Nanobody side chains at the surface of an HPt domain

The site on this HPt domain-containing protein from Flavobacteriales posed a mixed chemical problem. Its helices carried leucine, isoleucine and methionine beside charged and polar groups, and a loop presented a phenylalanine close to an asparagine. A binder had to cover greasy surface while accommodating polar neighbours that are costly to strip of water.

The target sequence was: MVKTTYKHIDLNSLRENTFGNIPIEREIMHLFIDMVEDYIAILDKELPNKNWQELYDATHKIKPNVSMFGIYSLESIIVELENSFRNEENLERIEETAYVVLCAFKEIKEEVQLELNSMQNE

The starting binder, a nanobody, was: QVQLQESGGGLVQPGGSLRLSCAASGFTLSDYDMSWVRQAPGEGREWVSGIRSSDGSTDYADSVKGRFTIARDNVKNTLYLLMDSLKSDDTAVYYCAKLNIEDFFLSGGELFSWGQGTQVTVSS

Predicted starting complex, target first:
């Protein structure tokens, strides 16, 4: 059984790539929170405007960080959403999928912030 | 092309000292956060020390605080690790590492660029 304290994130990959350097982990987490805030804002604004190119670009940009933060529950959904935006396909389902992703990222942001708080920012 | 070349390792007795060097080419060393990372036989890599590009501030793993000093020479484009009061637990290959935050966010590439490492052996 994988031991985690979080619903979405699994920090093993990040920790392997930072070799126990807490300041670097903290910096990457801060940058990820900024990316998540931007992504949520883009989804909120651009989905009603049907700006598929901007939605695709934002989804493509955050996709590698899903893997780095071990967000396994979103791996297939984020690829599906990216493809739907790129191809402008499945438009009814695209809004439902985007909403699931948006809600998950709001929860993910909270989990990363909790981890940052537990690391006792210097 | 980014290149990092470590040197200065060797065999030393407990309590001894060494200075490791990392010659950098293909980039300006002071523009990037730089680190020393070590790997003991049969173990994963462990971060040892870092120096920030922005203000030159330094940080150290608890296991080496007070014994190791990271420094850089911007004229020679070279990073140093001054190692004092060496212990057998310090035996490892020591790597110089360049932090690549931008490459990570743009392409999901590796977080660090690495040299080939230099062996430090502390034994009586």
């Amino acid at each position: 059984m994988v031991k985690t304290t979080y619903k979405h994130i699994d920090l093993n990959s990040l920790r392997e790539n930072t070799f126990g350097n807490i300041p670097i982990e903290r910096e990457i987490m801060h940058l990820f929170i900024d990316m998540v805030e931007d992504y949520i804002a883009i989804l909120d604004k651009e989905l009603p405007n049907k700006n598929w190119q901007e939605l695709y670009d934002a989804t493509h940009k955050i996709k590698p960080n899903v893997s780095m933060f071990g967000i396994y529950s979103l791996e297939s959904i984020i690829v599906e959403l990216e493809n739907s935006f790129r191809n402008e396909e499945n438009l009814e389902r695209i809004e439902e999928t985007a909403y699931v992703v948006l809600c998950a990222f709001k929860e993910i942001k909270e989990e990363v912030q909790l981890e940052l708080n537990s690391m006792q920012n210097e | 092309q980014v290149q990092l070349q470590e040197s200065g390792g060797g065999l030393v007795q407990p309590g001894g000292s060494l200075r490791l060097s990392c010659a950098a080419s293909g980039f300006t060393l002071s523009d990037y956060d730089m680190s020393w990372v070590r790997q003991a036989p049969g173990e994963g890599r462990e971060w040892v020390s870092g120096i920030r590009s922005s203000d030159g501030s330094t940080d150290y793993a608890d296991s080496v605080k007070g014994r190791f000093t990271i420094a850089r020479d911007n004229v020679k484009n070279t990073l140093y690790l001054l190692m004092d009061s060496l212990k057998s637990d310090d035996t490892a290959v020591y790597y110089c590492a360049k932090l690549n935050i931008e490459d990570f966010f743009l392409s999901g590439g590796e977080l660090f660029s690495w040299g080939q490492g230099t062996q430090v052996t502390v034994s009586s």

Nothing was measured experimentally; all structures and binding outcomes were computed predictions. Residues were numbered sequentially along each chain, without an antibody numbering scheme.

At the start, the binder's CDR3 loop lay against the target's helices, while its framework residues Arg45, Trp47 and Trp114 gathered around target Phe19. A script chose the changes, and each design was compared with its parent, the best design up to that point.

The first design made the change L111Y in CDR3, where the leucine had rested against target Ile28. Swapping in tyrosine gave a weaker predicted binder, and the parent was kept. The variant could not be placed reliably on the target, so its contacts were unknown. A longer, rigid ring with a polar tip may have fitted poorly in the leucine's space.

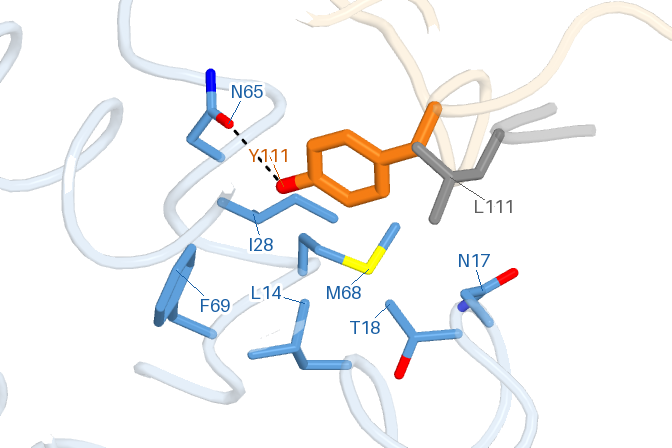
L111Y near target Thr18 and Ile28, with the old side chain in gray, the new one in orange and target residues in blue. In every panel, a dashed line is a polar contact in that particular model; the description keeps to bonds found in a majority of the models.

The second design combined F105L and L106F in CDR3. Phe105 had touched target Leu31, Met35 and Asn65, while Leu106 had no steady partner. Together the changes favored predicted binding, and this design became the parent. Leu105 kept the Leu31 and Met35 contacts and made a backbone hydrogen bond to Asn65, and Phe106 reached target Met35 and Lys61. Binder Phe104 also gained target Leu14, and binder Leu111 gained target Thr18. The loop may have settled more closely as a whole, though neither change was tested alone.

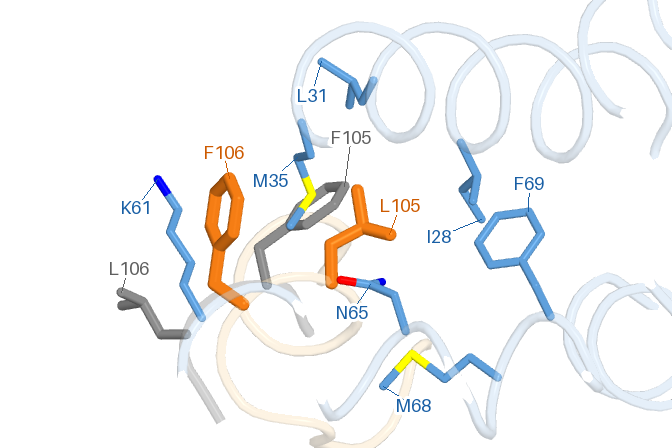
F105L and L106F beside target Leu31, Met35, Lys61 and Asn65.

Next came G108A, at a CDR3 glycine that only grazed target Pro64 and Met68. The prediction put it on par with the parent, which was retained. The new methyl group sat against Pro64, apparently tolerated but burying too little surface to matter.

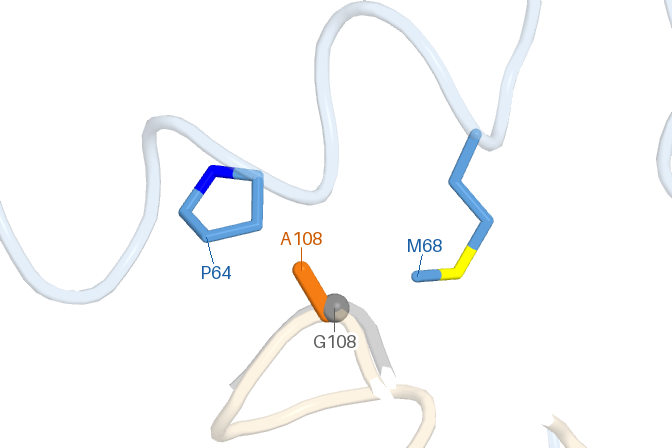
G108A beside target Pro64 and Met68.

The fourth design carried L99I, I101D, L105G and G108L, all in CDR3. On the target, Leu99 had met Ile24; Ile101, Glu27 and Ile28; Leu105, Leu31, Met35 and Asn65; and Gly108, faintly, Pro64 and Met68. With these swaps the binder ended up far weaker in the prediction, with no dependable pose. An aspartate near Glu27 and the loss of the Leu105 side chain were both plausible causes.

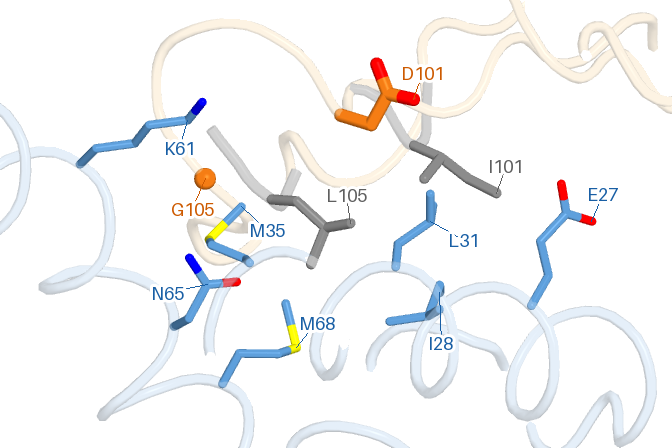
L105G and I101D near target Glu27, Ile28, Leu31 and Met35.

The fifth design paired D33R in CDR1 with F104I in CDR3. Asp33 had sat near the like charge of target Glu27, and Phe104 had spanned target Leu14, Asn17, Ile28 and Met68. The pair disfavored modelled binding and was dropped. Arg33 formed a salt bridge with Glu27 and touched target Ile24, but Ile104 merely brushed target Asn65. Binder Arg52 lost its own bridge to Glu27, and binder Ile101 and Leu105 lost Glu27 and Leu31, respectively. The new bridge may simply have replaced an old one while the ring's broad coverage disappeared.

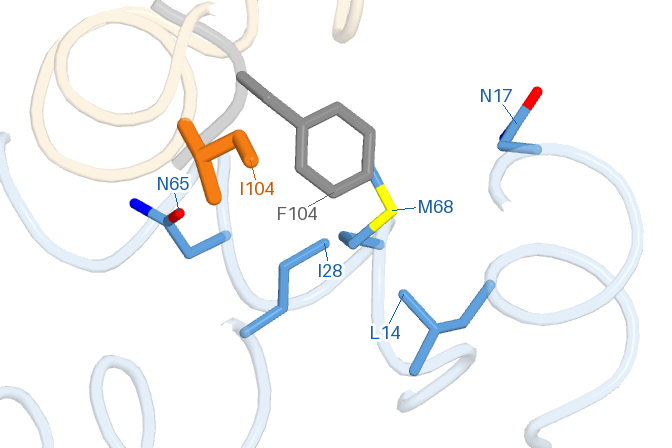
F104I among target Leu14, Asn17, Ile28, Asn65 and Met68.

The sixth design joined S54R, at a CDR2 serine without a steady contact, to F104R, L105V and F106I, whose original residues had covered a target patch including Leu14, Ile28, Leu31 and Met35. It was predicted to be a much poorer binder than the parent. No reliable complex emerged, perhaps because arginine brought a charge onto largely nonpolar surface while its neighbours shrank.

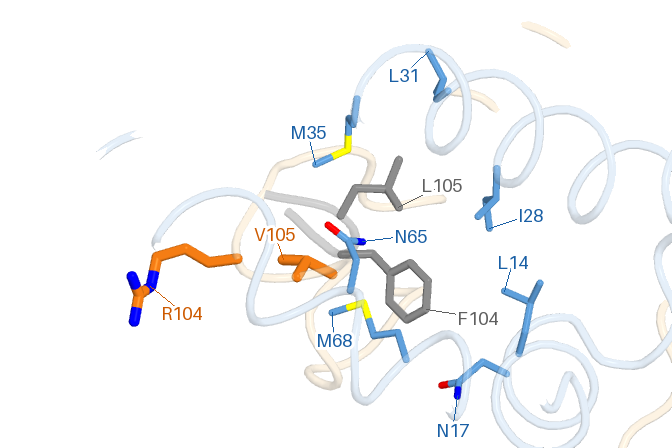
L105V and F104R, overlaid on the parent's pose, near target Leu14, Ile28 and Leu31.

The changes L111T and F112I altered adjacent CDR3 residues. Leu111 had lain against target Asn17, Thr18 and Ile28, and Phe112 against target Phe19. Swapping in both left a far weaker predicted binder whose position was uncertain. The smaller, beta-branched side chains may have lacked the reach of the originals, and isoleucine offered no ring to Phe19.

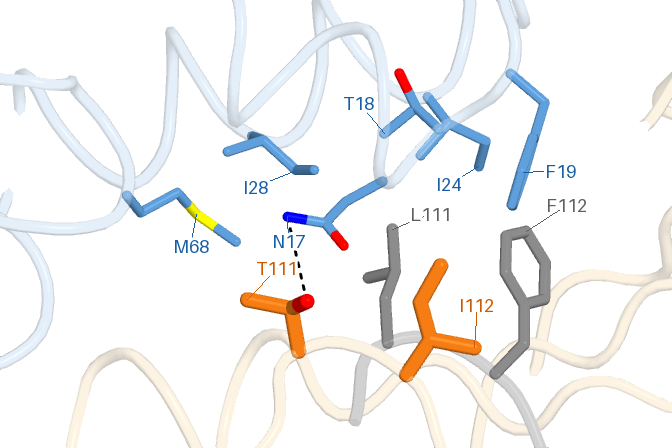
L111T and F112I beside target Thr18, Phe19 and Ile28.

The eighth design made R52S, L105F, F106T and F112D. Arg52 in CDR2 had bridged to target Glu27, Leu105 and Phe106 had shared target Met35, and Phe112 had met target Phe19. The set strongly disfavored computed binding and gave no trustworthy pose. Removing a salt bridge and setting a carboxylate beside an aromatic ring could each have been costly.

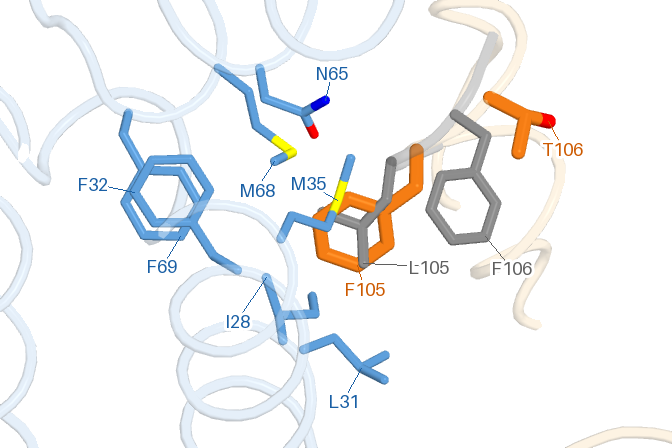
L105F and F106T near target Leu31, Met35 and Asn65.

The ninth design combined E102L, at a CDR3 glutamate with no steady partner, and F106L, at the ring touching target Met35 and Lys61. It was expected to bind about as well as the parent and was not adopted. Leu102 only skimmed target Leu31, while Leu106 kept both of the ring's partners, suggesting that position 106 did not need to be aromatic.

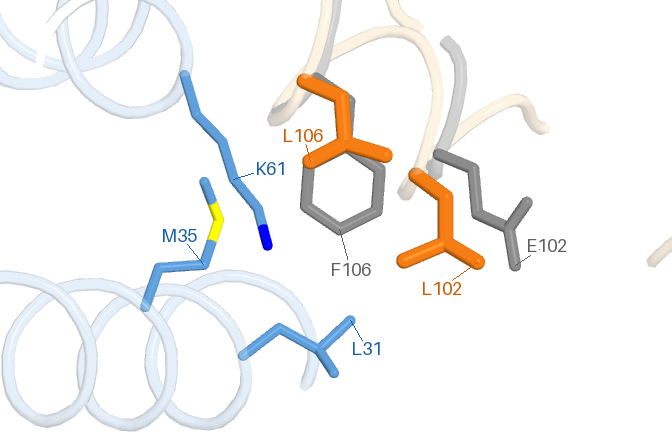
F106L and E102L beside target Leu31, Met35 and Lys61.

The tenth design carried R52K, L99Q, I101R and G108Y. Between them, Arg52, Leu99 and Ile101 had engaged target Ile24, Glu27 and Ile28, while Gly108 lay at the edge of target Pro64 and Met68. These swaps produced a much weaker binder in the prediction, without a settled placement. Polar groups facing the isoleucines, or a bulky ring replacing glycine, may have disrupted the fit.

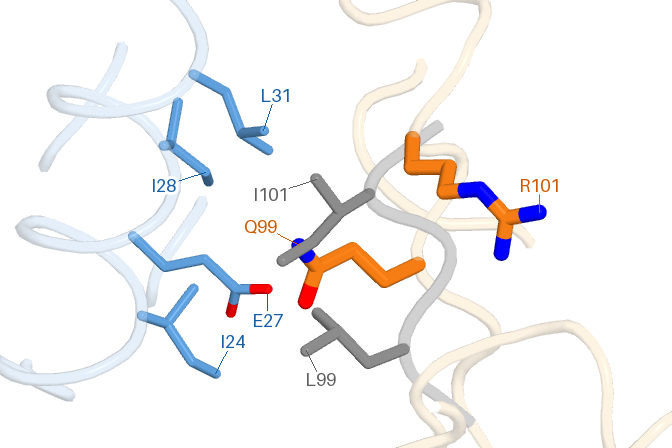
L99Q and I101R near target Ile24, Glu27 and Ile28.

The single change L111H replaced the binder leucine touching target Asn17, Thr18 and Ile28. It strongly disfavored predicted binding, and no contacts could be assigned with confidence. Taken with the tyrosine and threonine variants, it suggested that this position suited a nonpolar side chain of leucine's shape.

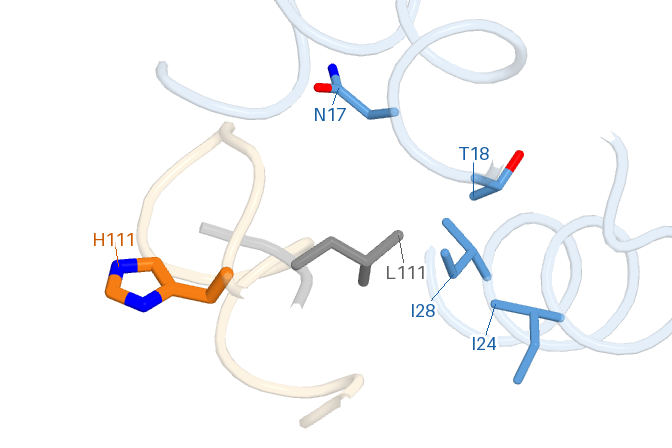
L111H beside target Asn17, Thr18, Ile24 and Ile28.

The twelfth design made D59K, L99M, F104L and F112V. Asp59 in CDR2 had grazed target Pro23, and the other three had met target Ile24, the patch around Leu14, and Phe19, respectively. The computed result was a far poorer binder than the parent, with no clear pose. The CDR3 replacements all stayed hydrophobic, so size and shape may have mattered, although the charge reversal could also have contributed.

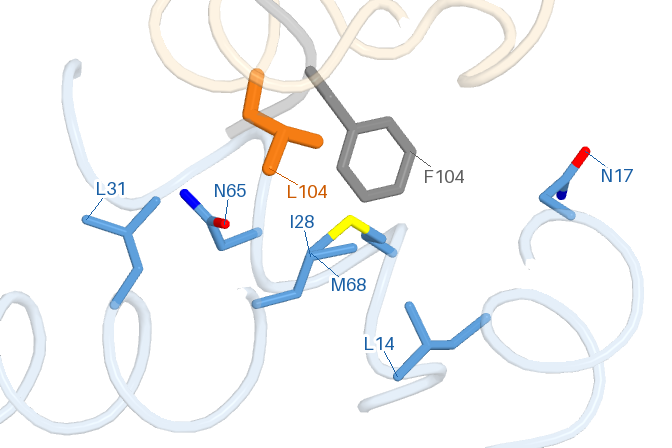
F104L among target Leu14, Asn17, Ile28 and Met68.

The changes I101R and L105D followed. Ile101 had contacted target Glu27 and Ile28, and the Leu105 side chain had covered target Leu31 and Met35. With both swapped in, predicted binding ended up far weaker and the complex was ill defined. Any attraction between arginine and Glu27 was probably outweighed by the cost of pressing charges against nonpolar surface.

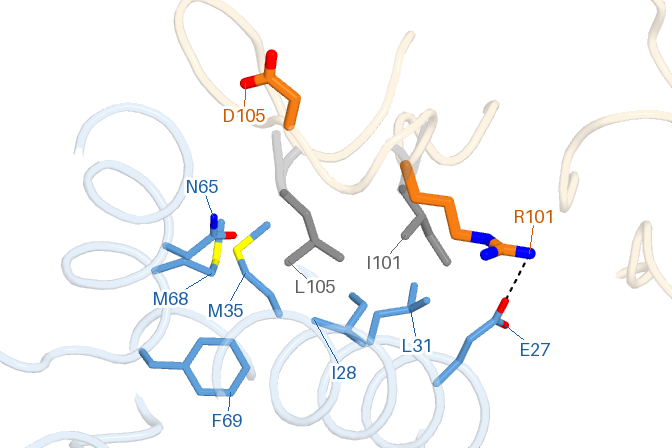
L105D and I101R near target Glu27, Ile28, Leu31 and Met35.

The fourteenth design combined R52G, I101V, F104R and F106I. Arg52 and Ile101 had both met target Glu27, Phe104 had covered the patch around target Leu14, and Phe106 had touched target Met35 and Lys61. The combination weighed heavily against modelled binding and left the pose unresolved. As in the sixth design, arginine at 104 was a suspect, though it was never isolated.

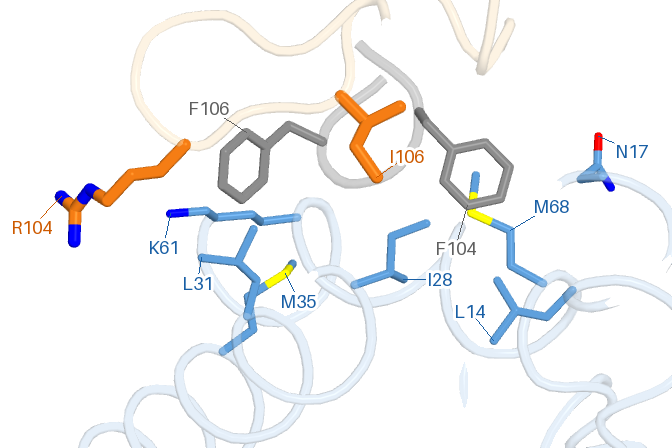
F104R and F106I, overlaid on the parent's pose, near target Leu14, Ile28, Met35 and Lys61.

The change F112Y added a hydroxyl to the binder ring resting on target Phe19. This was predicted to be a far better binder and became the parent. Tyr112 kept Phe19, lay against target Thr18, and hydrogen-bonded to the Thr18 backbone and to target Asn21. Binder Trp47 gained a backbone-to-backbone hydrogen bond with Phe19 and contacts with target Gly20 and Pro23. Binder Ile101 lost target Glu27 and Ile28, and binder Leu111 lost target Asn17. The hydroxyl probably anchored the target's loop by satisfying its polar groups while preserving the aromatic contact.

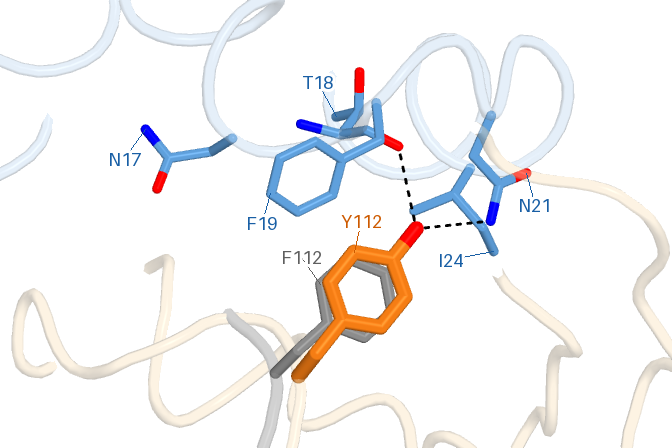
F112Y beside target Thr18, Phe19 and Asn21.

The sixteenth design made D55S and D59S in CDR2, with F106L and S107T in CDR3. Asp59 had rested on target Pro23 and Phe106 on target Met35 and Lys61; Asp55 and Ser107 had no steady partners. The set favored predicted binding and was carried forward as the parent. Ser55 still had no steady contact, Ser59 only brushed Pro23, Leu106 kept just Lys61, and Thr107 grazed target Pro64. These contacts did not explain the gain. Shedding negative charge may have eased the approach to target Glu27.

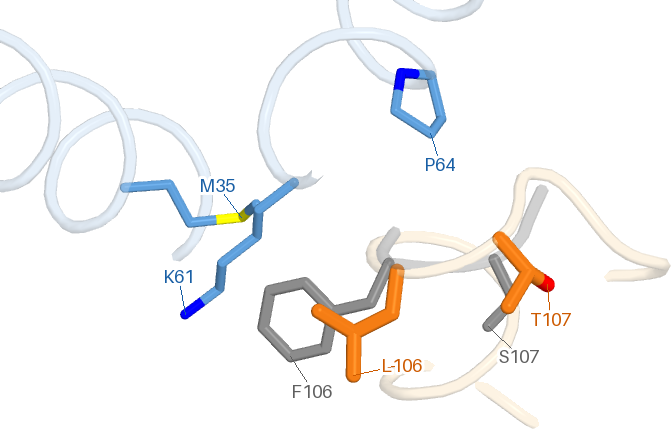
F106L and S107T beside target Met35, Lys61 and Pro64.

The seventeenth design carried R52F, I101V, L105V and Y112K. In this parent, Arg52 bridged to target Glu27, Ile101 touched target Ile24, Leu105 met target Leu31, Asn65 and Met68, and Tyr112 held target Thr18, Phe19 and Asn21. The swaps gave a far weaker predicted binder that could not be confidently positioned. Losing the groups behind the salt bridge and the tyrosine's hydrogen bonds was a likely reason.

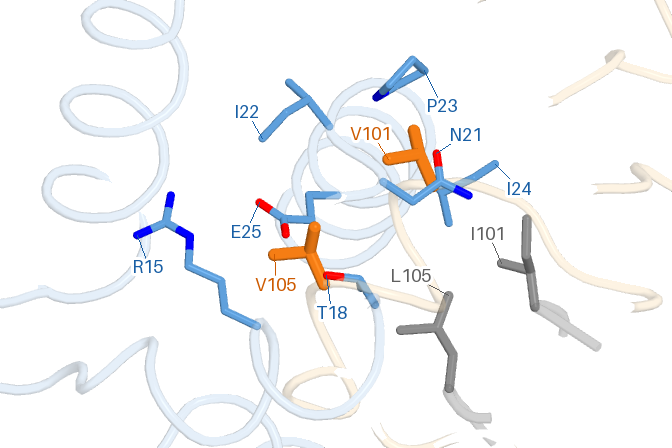
L105V and I101V, overlaid on the parent's pose, with target Thr18, Asn21, Pro23 and Ile24.

The change S35V replaced a CDR1 serine that had hydrogen-bonded to target Asn21. It strongly disfavored computed binding, and the parent stood. Val35 scarcely reached Asn21. Binder Tyr112 gained a hydrogen bond to the backbone of target Asn17, but binder Trp47 lost target Pro23, and binder Phe104 lost target Leu14 and Asn17. Valine lacked the serine's hydroxyl, and its extra bulk may have shifted the wider interface.

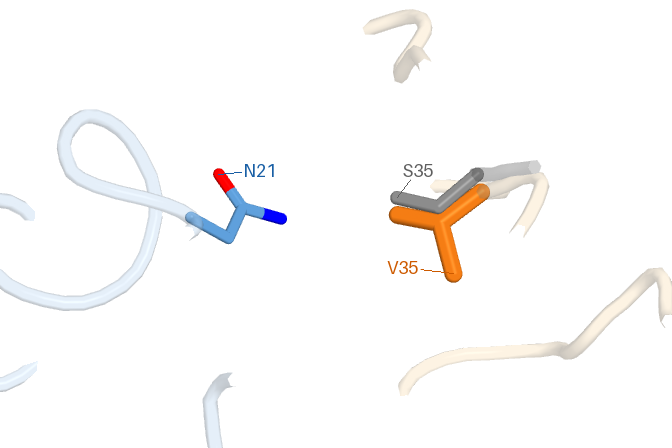
S35V beside target Asn21.

The best design overall was the sixteenth, predicted to bind far better than the start and with a confidently modelled interface. It carried D55S, D59S, F105L, S107T and F112Y, position 106 having returned to leucine.

Its sequence was: QVQLQESGGGLVQPGGSLRLSCAASGFTLSDYDMSWVRQAPGEGREWVSGIRSSSGSTSYADSVKGRFTIARDNVKNTLYLLMDSLKSDDTAVYYCAKLNIEDFLLTGGELYSWGQGTQVTVSS

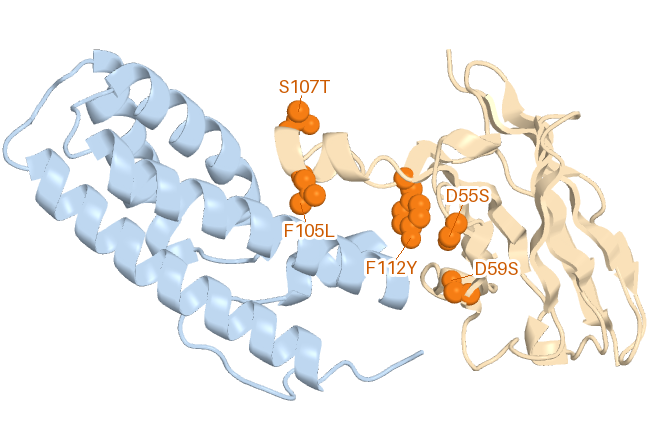
The whole final complex, with the target in pale blue, the binder in pale orange and side chains that differ from the start as orange spheres.

Around the target's Phe19 loop, the predictions favored aromatic packing combined with well-placed hydroxyls. Binder Tyr112 and Ser35 both hydrogen-bonded to target Asn21, and each was supported by a single-change comparison. Binder Arg45, Trp47 and Trp114 surrounded Phe19 but were never varied.

Along the helices, the predictions favored nonpolar CDR3 side chains: leucine at 111 against target Thr18 and Ile28 and, on evidence from combined changes, phenylalanine at 104, leucine at 105, and Leu99 and Ile101 over target Ile24. Binder Arg52 supplied the counter-charge for target Glu27. Binder position 106 accepted leucine or phenylalanine, and 108 glycine or alanine. The predictions argued against polar rings at 111, valine at 35, and combinations that put charges at 101, 104, 105 or 112 or traded the rings at 104 and 112 for smaller side chains.